# Swapping side chains on a minibinder for a PadR domain protein

The target is a transcription regulator PadR N-terminal domain-containing protein from unclassified Candidatus Bathyarchaeota.

Target sequence: MSTESPSTMFRANLFRRIKGISPIQFLILLQLNEEPKYGYEILKTLREQFRGIWEPKTGTIYPALRRLEERGFVATEHRGDKDFYSLTDKGSLLLRGLLERLEQDICFADKYYSFVFRSLPASLKARLFIKWIERKVADRIPWPPLLHVLLDKVEDKDLKLRLLKVIRRILQDRLNFIEEEIRKIES

Starting binder: SDDEEDERLIELLLKRGWLLSLDLNENENKKERKEIKEKIRESAKELAKVLRKKGMDRLGEFVENLGEKTVNDEIDDEEVIDSWIYIADQIS

Folding the sequences together gives this model.
């Protein structure tokens, strides 16, 4: 049982390289999970995402890419005079584990909100959220998170049906909200 | 208001300092590392100034000393990172 404060636990998790991956390497993995890229595209994207705060340079990005390649998480293809980087299957599996760990530290309902997540640009936060939701769908984890636990423990058929109907109503309301937001953008 | 502007500046400088410390820890280029260290010192000086303005003199001194230790190579990369998290924790 941990007696550590939330900030102490946060610091330990952040600065103990999760599975040997630095925060900079994590940012690179996130981009490559979206699509393969040239190194200059990774650098450009980071500079845009952190505009006004942080401007990484080649001496930061390329050593990080090399370290990821050496461990088998990133594949490199020479295209003309430039290297083209992509995420390997091993890298994808690693990133999945890192996102699950990050969820423990910055859960939507978790009061242990981390300084790291708040410090990320809004566009990057949105991309992380998308990857997280897509993984939960791929893993068939019920939404909301407690549904599968409750269904396993509830033996009363009528109560189980009532629970499912309440959940369905909630999901329908959320779907209506999402469809309205989509309509605002497409109109 | 001046208080809202100071809070925004504190948040910006904390984010910048933390990102620069991560950058420093990853960067292998000697010239770029020197530039990153100077930017850390600059951010630390600005943050120390605002912290002192808000009556947090001890924390301001700590932050300014962190900046000087960074450029003088008196502290390793991971200790720089840990120090910025400590500062953020003390302010929050």
């Amino acid at each position: 049982m941990s007696t550590e404060s939330p900030s102490t636990m946060f610091r330990a998790n952040l600065f103990r390289r999760i599975k040997g991956i630095s925060p900079i390497q994590f940012l690179i993995l996130l981009q490559l999970n979206e699509e393969p890229k040239y190194g200059y595209e990774i650098l450009k994207t980071l500079r845009e995402q952190f505009r006004g705060i942080w401007e990484p340079k080649t001496g930061t990005i390329y050593p990080a890419l090399r370290r990821l390649e050496e461990r088998g998480f990133v594949a490199t293809e020479h295209r003309g005079d430039k290297d083209f980087y992509s995420l390997t299957d091993k890298g994808s599996l690693l990133l999945r584990g890192l996102l699950e760990r990050l969820e423990q530290d910055i859960c939507f309902a978790d009061k242990y909100y981390s300084f790291v997540f708040r410090s990320l640009p809004a566009s990057l936060k949105a991309r992380l959220f998308i990857k997280w939701i897509e993984r939960k769908v791929a893993d068939r984890i019920p939404w909301p998170p407690l549904l599968h636990v409750l269904l396993d423990k509830v033996e009363d058929k009528d109560l189980k049906l009532r629970l499912l109907k309440v959940i369905r109503r909630i999901l329908q309301d959320r779907l209506n909200f999402i469809e309205e937001e989509i309509r605002k953008i497409e109109s | 208001s001046d208080d809202e502007e100071d809070e925004r500046l504190i948040e910006l400088l904390l984010k910048r300092g933390w990102l620069l410390s991560l950058d420093l820890n990853e960067n292998e280029n000697k010239k770029e590392r020197k530039e990153i260290k100077e930017k850390i010192r600059e951010s630390a000086k600005e943050l120390a100034k605002v912290l002192r303005k808000k009556g947090m003199d001890r924390l301001g001194e700590f932050v300014e000393n962190l900046g000087e230790k960074t450029v003088n190579d008196e502290i390793d990369d991971e200790e720089v990172i840990d120090s910025w998290i400590y500062i953020a924790d003390q302010i929050s």

Every structure here is predicted, and every binding outcome is computed from those models rather than measured.

1. Is there any predicted benefit from swapping the binder's N to L at position 29 and I to Q at position 85? N29 only grazes target G59, and I85 grazes target F10. None: the pair is a large liability, leaving no reliable model of the complex. Such faint contacts don't explain the loss, and both swaps are dropped.

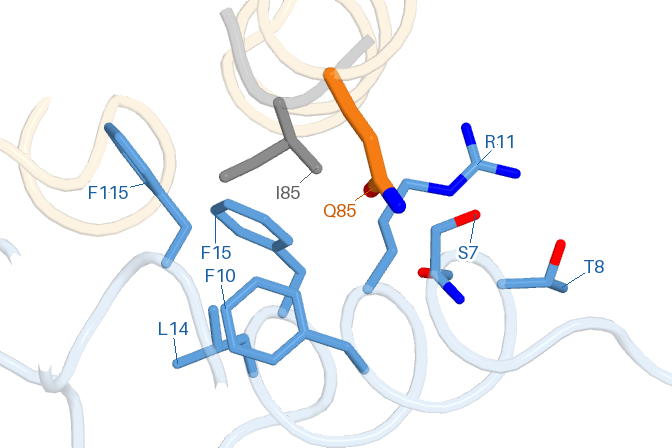
I to Q at position 85, overlaid on the earlier pose, with the old side chain gray, the new one orange and target residues, including F10 and F115, blue. Only one of the repeated predictions is pictured each time, with dashes for its possible hydrogen bonds; the text counts only contacts that most of the models share.

2. Do R to Y at position 16, E to Q at 26 and N to E at 27 strengthen the modelled hold? R16 hydrogen-bonds to the backbone of target G52 and I53, E26 salt-bridges target R67, and N27 hydrogen-bonds to target T60. No, predicted binding gets far weaker, with no dependable pose. Disturbing several polar links together may be too costly.

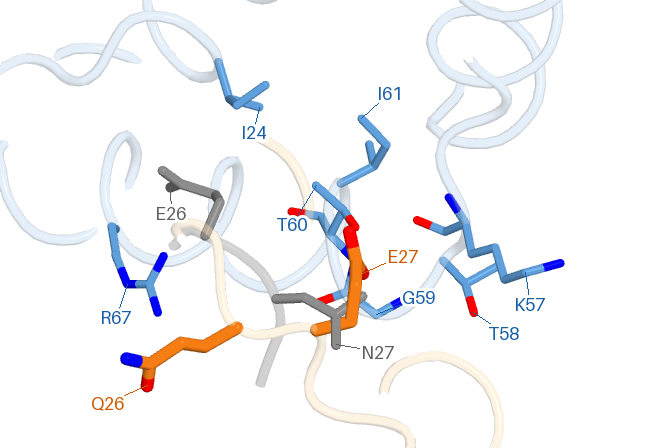
E to Q at position 26 and N to E at 27, overlaid near target T60 and R67.

3. Do D to M at position 23 and A to Y at 88 reduce predicted affinity? D23 hydrogen-bonds to target W54 and T60, while A88 has no steady contact. Yes, computed affinity falls sharply, and the binder's placement becomes uncertain. Methionine is a poor substitute in those hydrogen bonds, though the bulky tyrosine could also matter.

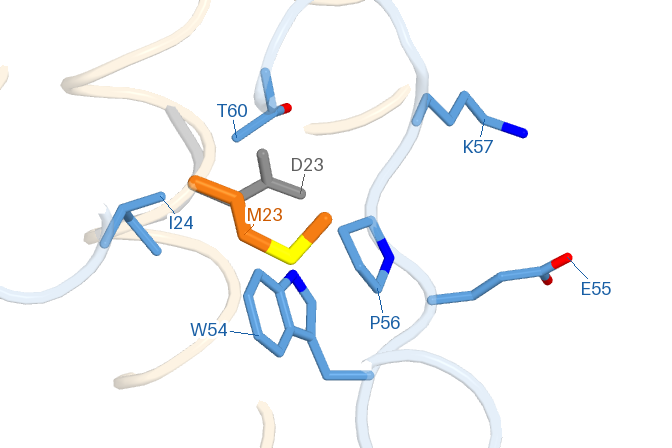
D to M at position 23, overlaid near target W54 and T60.

4. Would L to I at position 20 and D to G at 82 compromise the predicted hold? L20 brushes target W54, and D82 has no lasting target partner. Yes, severely: the prediction yields no convincing complex. The contacts offer little explanation, but both sites are helical, and glycine and beta-branched isoleucine may make those helices less stable.

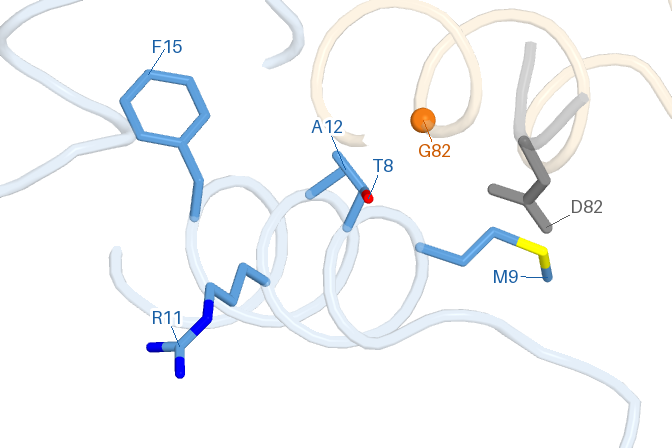
D to G at position 82, with target R11 and F15.

5. With L to Y at position 20, L to H at 22 and D to N at 23, does the modelled binder become less sticky? L20 brushes target W54, L22 rests on target P23, and D23 bonds to target W54 and T60. No, it is predicted to be about equally sticky. Y20 lies against target W54 and hydrogen-bonds to the target's E55 backbone, while binder H22 and W18 touch target P23. N23 keeps the bond to target T60 but loses the one to W54. Gains may offset that loss, and the starting design stays.

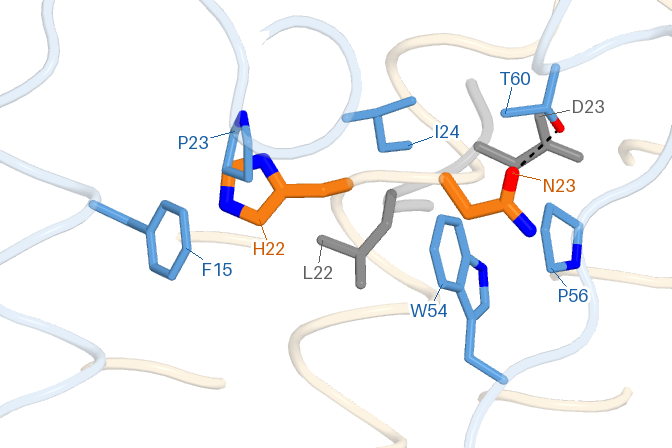
D to N at position 23 and L to H at 22, with target P23, W54 and T60.

6. Is any benefit expected from L to I at position 22, D to K at 23 and A to F at 88? L22 meets target P23, D23 bonds to target W54 and T60, and A88 lacks a regular partner. None: this step is a major predicted liability, without a trustworthy pose. Lysine reverses the charge and cannot accept hydrogen bonds, making it a plausible culprit.

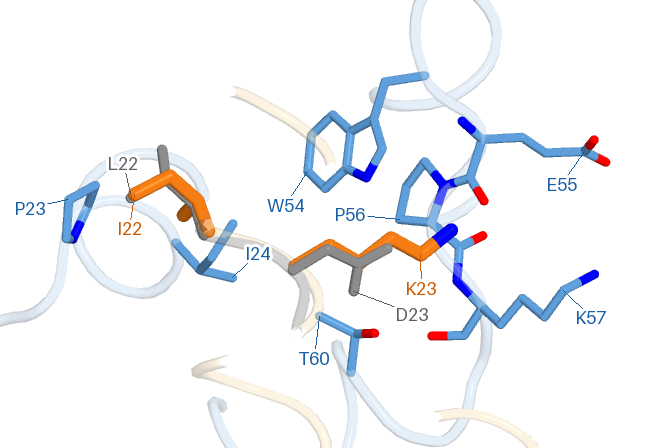
D to K at position 23 and L to I at 22, overlaid near target P23 and W54.

7. Do L to H at position 19, E to S at 32 and D to S at 82 strengthen predicted binding? L19 nestles against target F50 and W54, E32 contacts target K57 and G59, and D82 makes no steady contact. No, modelled binding is far weaker and the pose unresolved. Polar histidine may suit the aromatic patch poorly, and serine may lack glutamate's reach.

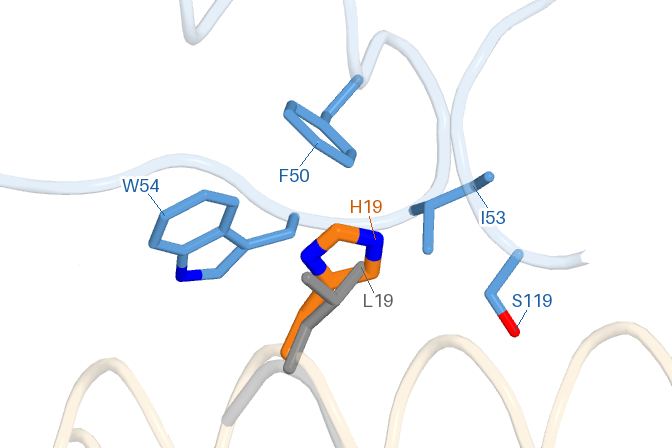
L to H at position 19, overlaid near target F50 and W54.

8. Do E to M at position 28 and E to Q at 32 reduce computed affinity? E28, in a binder loop, salt-bridges target R66 and R67, while E32 lies against target K57. Yes, predicted affinity drops steeply, and no clear pose emerges. Removing negative charge opposite these basic residues is a likely cause.

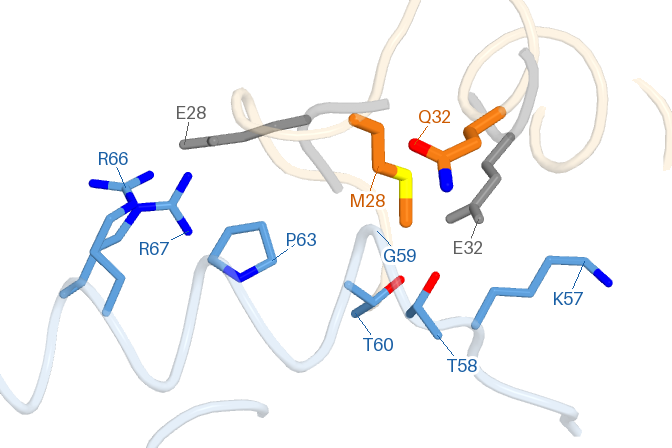
E to M at position 28 and E to Q at 32, overlaid near target K57, R66 and R67.

9. Would R to H at position 16 and D to L at 89 compromise the modelled hold? R16 bonds to the target backbone at G52 and I53, and D89 skims target S7. Yes, the predicted loss is large, with no reliable placement. Histidine, like tyrosine earlier, may be unable to reproduce arginine's long, flexible reach, though neither swap is tested alone.

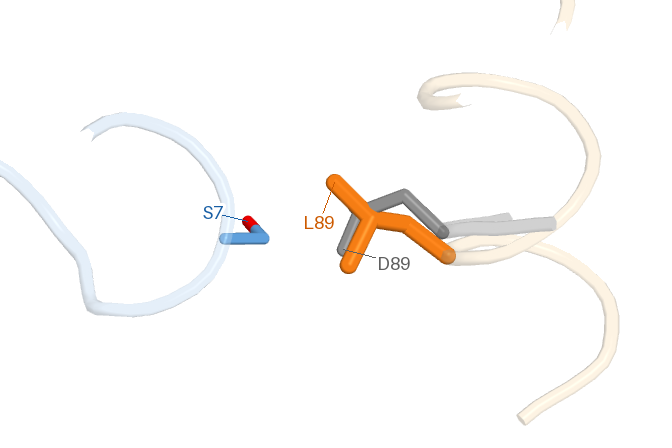
D to L at position 89, overlaid near target S7.

10. With D to A at position 23 and K to Q at 39, is the binder expected to be less sticky? D23 bonds to target W54 and T60, while K39 sits near the like-charged target K57. Yes, far less sticky in the prediction, which finds no settled pose. Any relief from repulsion is probably outweighed by alanine's lack of side-chain hydrogen bonds.

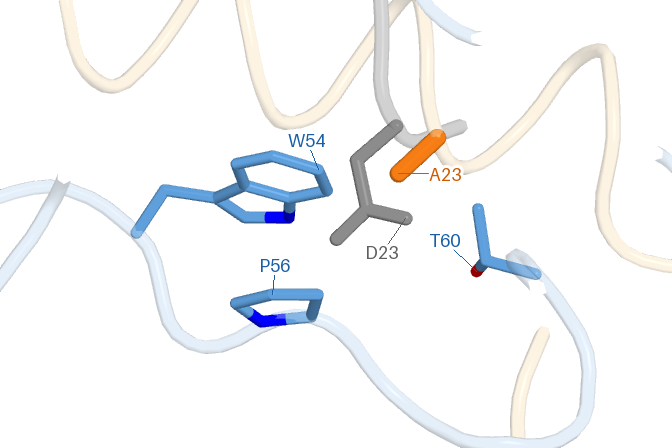
D to A at position 23, with target W54, P56 and T60.

11. Any predicted benefit from D to Q at position 23 and D to F at 89? D23 engages target W54 and T60, and D89 just reaches target S7. None: it is a heavy liability, and the modelled pose is unreliable. Glutamine can hydrogen-bond, and neutral asparagine is tolerated in step 5, so lost charge alone is an incomplete explanation. The phenylalanine may contribute.

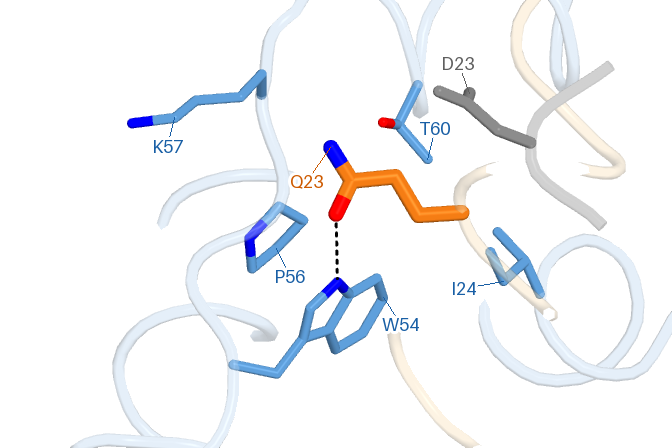
D to Q at position 23, with target W54, K57 and T60.

12. Do N to Y at position 29 and E to W at 32 strengthen the computed hold? N29 grazes target G59, while E32 bonds to that residue's backbone and leans on target K57. No, predicted binding gets much weaker, with no credible arrangement. The large rings may crowd this target loop, and an acid near its lysine is gone.

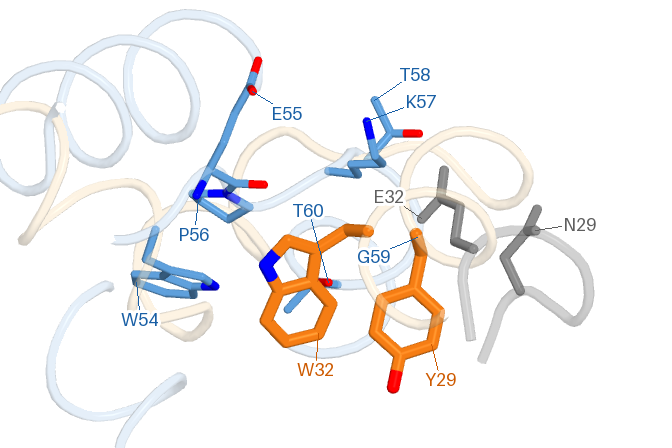
E to W at position 32 and N to Y at 29, overlaid near target K57 and G59.

13. Do L to G at position 22, D to E at 23 and D to A at 89 reduce predicted affinity? L22 rests on target P23, D23 bonds to target W54 and T60, and D89 skims target S7. No, computed affinity increases, making this the best design so far. E23 keeps both hydrogen bonds and adds one to the target's K57 backbone. The pose shifts: binder W18 settles on target P23 and L20 on target W54, while E28 loses its backbone bond to target G59. A longer acid and the room left by glycine may together allow a better fit.

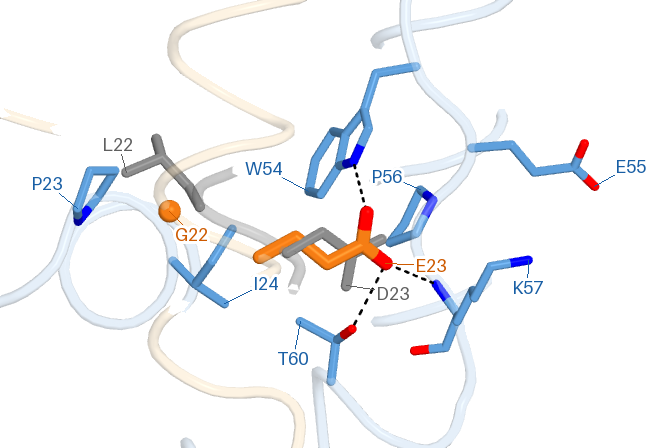
D to E at position 23 and L to G at 22, with target P23, W54, K57 and T60.

14. Would E to M at position 26, E to M at 35 and I to V at 36 compromise this new design's predicted hold? E26 hydrogen-bonds to target S22 and Q25 and salt-bridges target R67. E35 salt-bridges target K57, which I36 also touches. Yes, the modelled hold suffers badly, leaving the pose in doubt. Losing acids opposite basic residues again seems the likeliest cause.

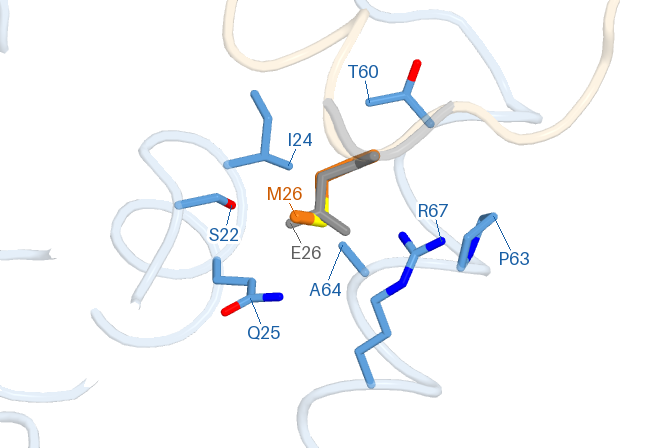
E to M at position 26, overlaid near target S22, Q25 and R67.

15. With E to N at position 11 and K to L at 15, does the modelled binder become less sticky? E11 has no steady contact, and K15 lies against target I53. No, it is predicted to be stickier, and both swaps join the best design so far. L15 contacts target I53 and S119, while N11 only brushes the latter. Leucine probably suits the greasy isoleucine better than charged lysine does.

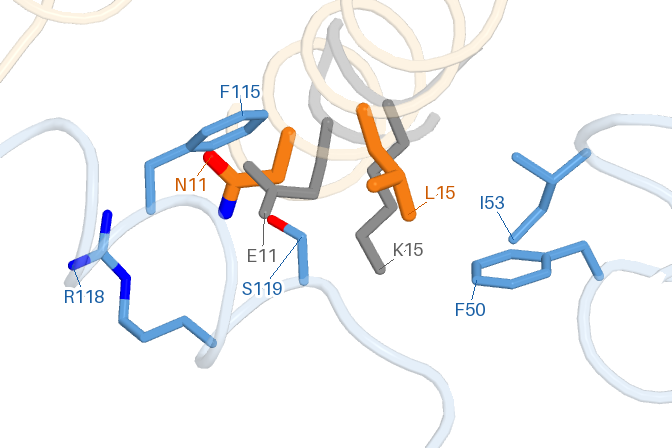
K to L at position 15 and E to N at 11, with target I53 and S119.

16. Any computed benefit from W to I at position 18, L to M at 19 and I to W at 81? W18 sits against target P23 and V116, L19 against target F50 and W54, and I81 grazes target P23. None: the set is a predicted liability. I18 touches target F15 instead, and M19 loses target F50. W81 reaches target F15 and P23, apparently without making up for the lost packing.

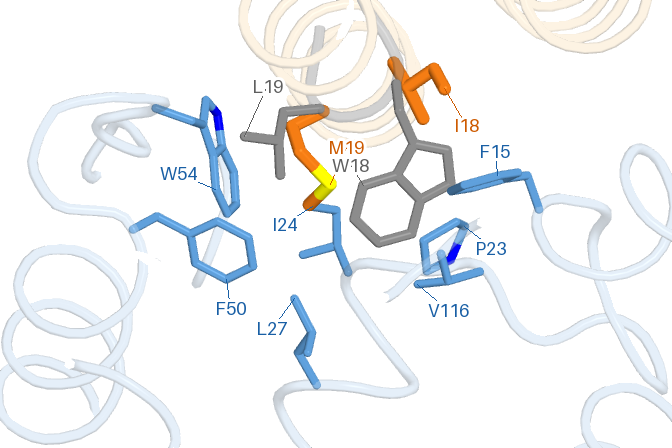
L to M at position 19 and W to I at 18, with target P23, F50, W54 and V116.

17. Do W to Y at position 18 and K to A at 69 strengthen predicted binding? W18 spans target P23 and V116, while K69 has no regular target partner. No, modelled binding gets weaker. Y18 keeps target P23 but trades target V116 for F15, and binder R8 gains a salt bridge to target D139. As in step 16, a smaller side chain may fail to cover tryptophan's patch.

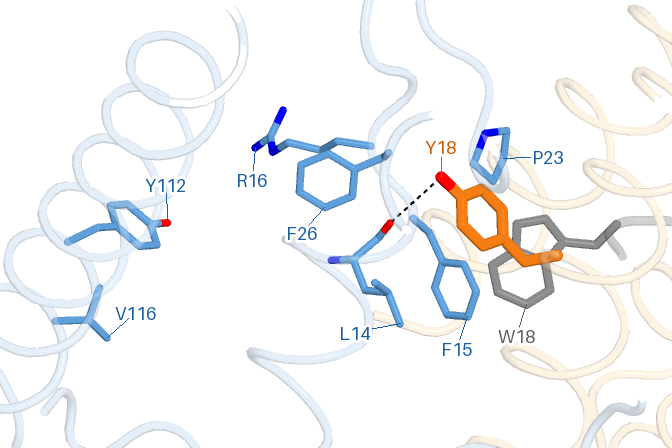
W to Y at position 18, with target F15, P23 and V116.

18. Do L to F at position 15, L to F at 20 and N to Y at 27 reduce computed affinity? L15 touches target I53 and S119, L20 touches target W54, and N27 hydrogen-bonds to target T60. Yes, predicted affinity decreases greatly. The rings all find partners: binder F15 meets target F50 and I53, F20 meets target W54, and Y27 meets target K57, G59 and T60. But Y27 lacks the old hydrogen bond, L19 loses target F50, and E23 loses its bond to target K57. The added bulk may displace better contacts.

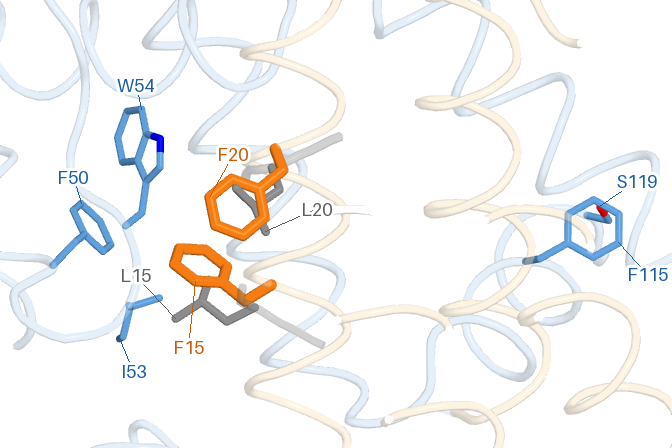
L to F at positions 15 and 20, with target F50, I53 and W54.

The best design overall comes from step 15 and is predicted to bind far better than the start. It carries E to N at position 11, K to L at 15, L to G at 22, D to E at 23 and D to A at 89.

Final binder: SDDEEDERLINLLLLRGWLLSGELNENENKKERKEIKEKIRESAKELAKVLRKKGMDRLGEFVENLGEKTVNDEIDDEEVIDSWIYIAAQIS

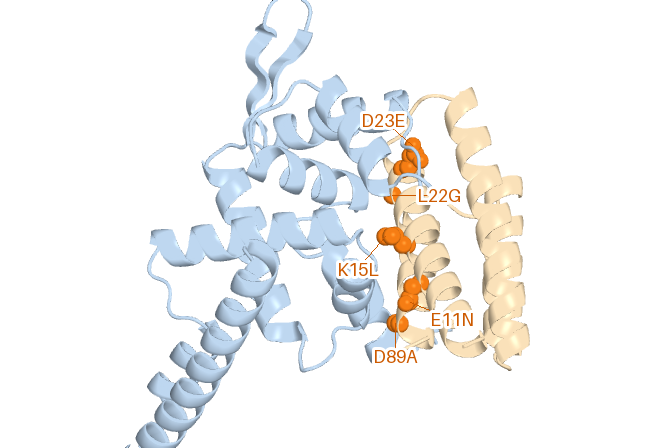
The final complex, with the target pale blue, the binder pale orange and side chains changed from the start as orange spheres.

The predictions favor a hydrophobic face on the binder's first helix: leucines at 15, 19 and 20 against target I53, F50 and W54, and tryptophan at 18 across target P23 and V116. Beside it, they favor hydrogen bonders, with arginine at 16 for the target's I53 backbone, asparagine at 27 for target T60, and glutamate at 23, accompanied by glycine at 22, for target W54, T60 and the K57 backbone. Binder glutamates at 26, 28, 32 and 35 complement the target's R66, R67 and K57.

The predictions argue against neutralizing those glutamates, placing a nonpolar or positive side chain at 23, shrinking W18, or loading positions 15, 20 and 27 with rings together. Because every step combines swaps, each single-position preference remains an inference.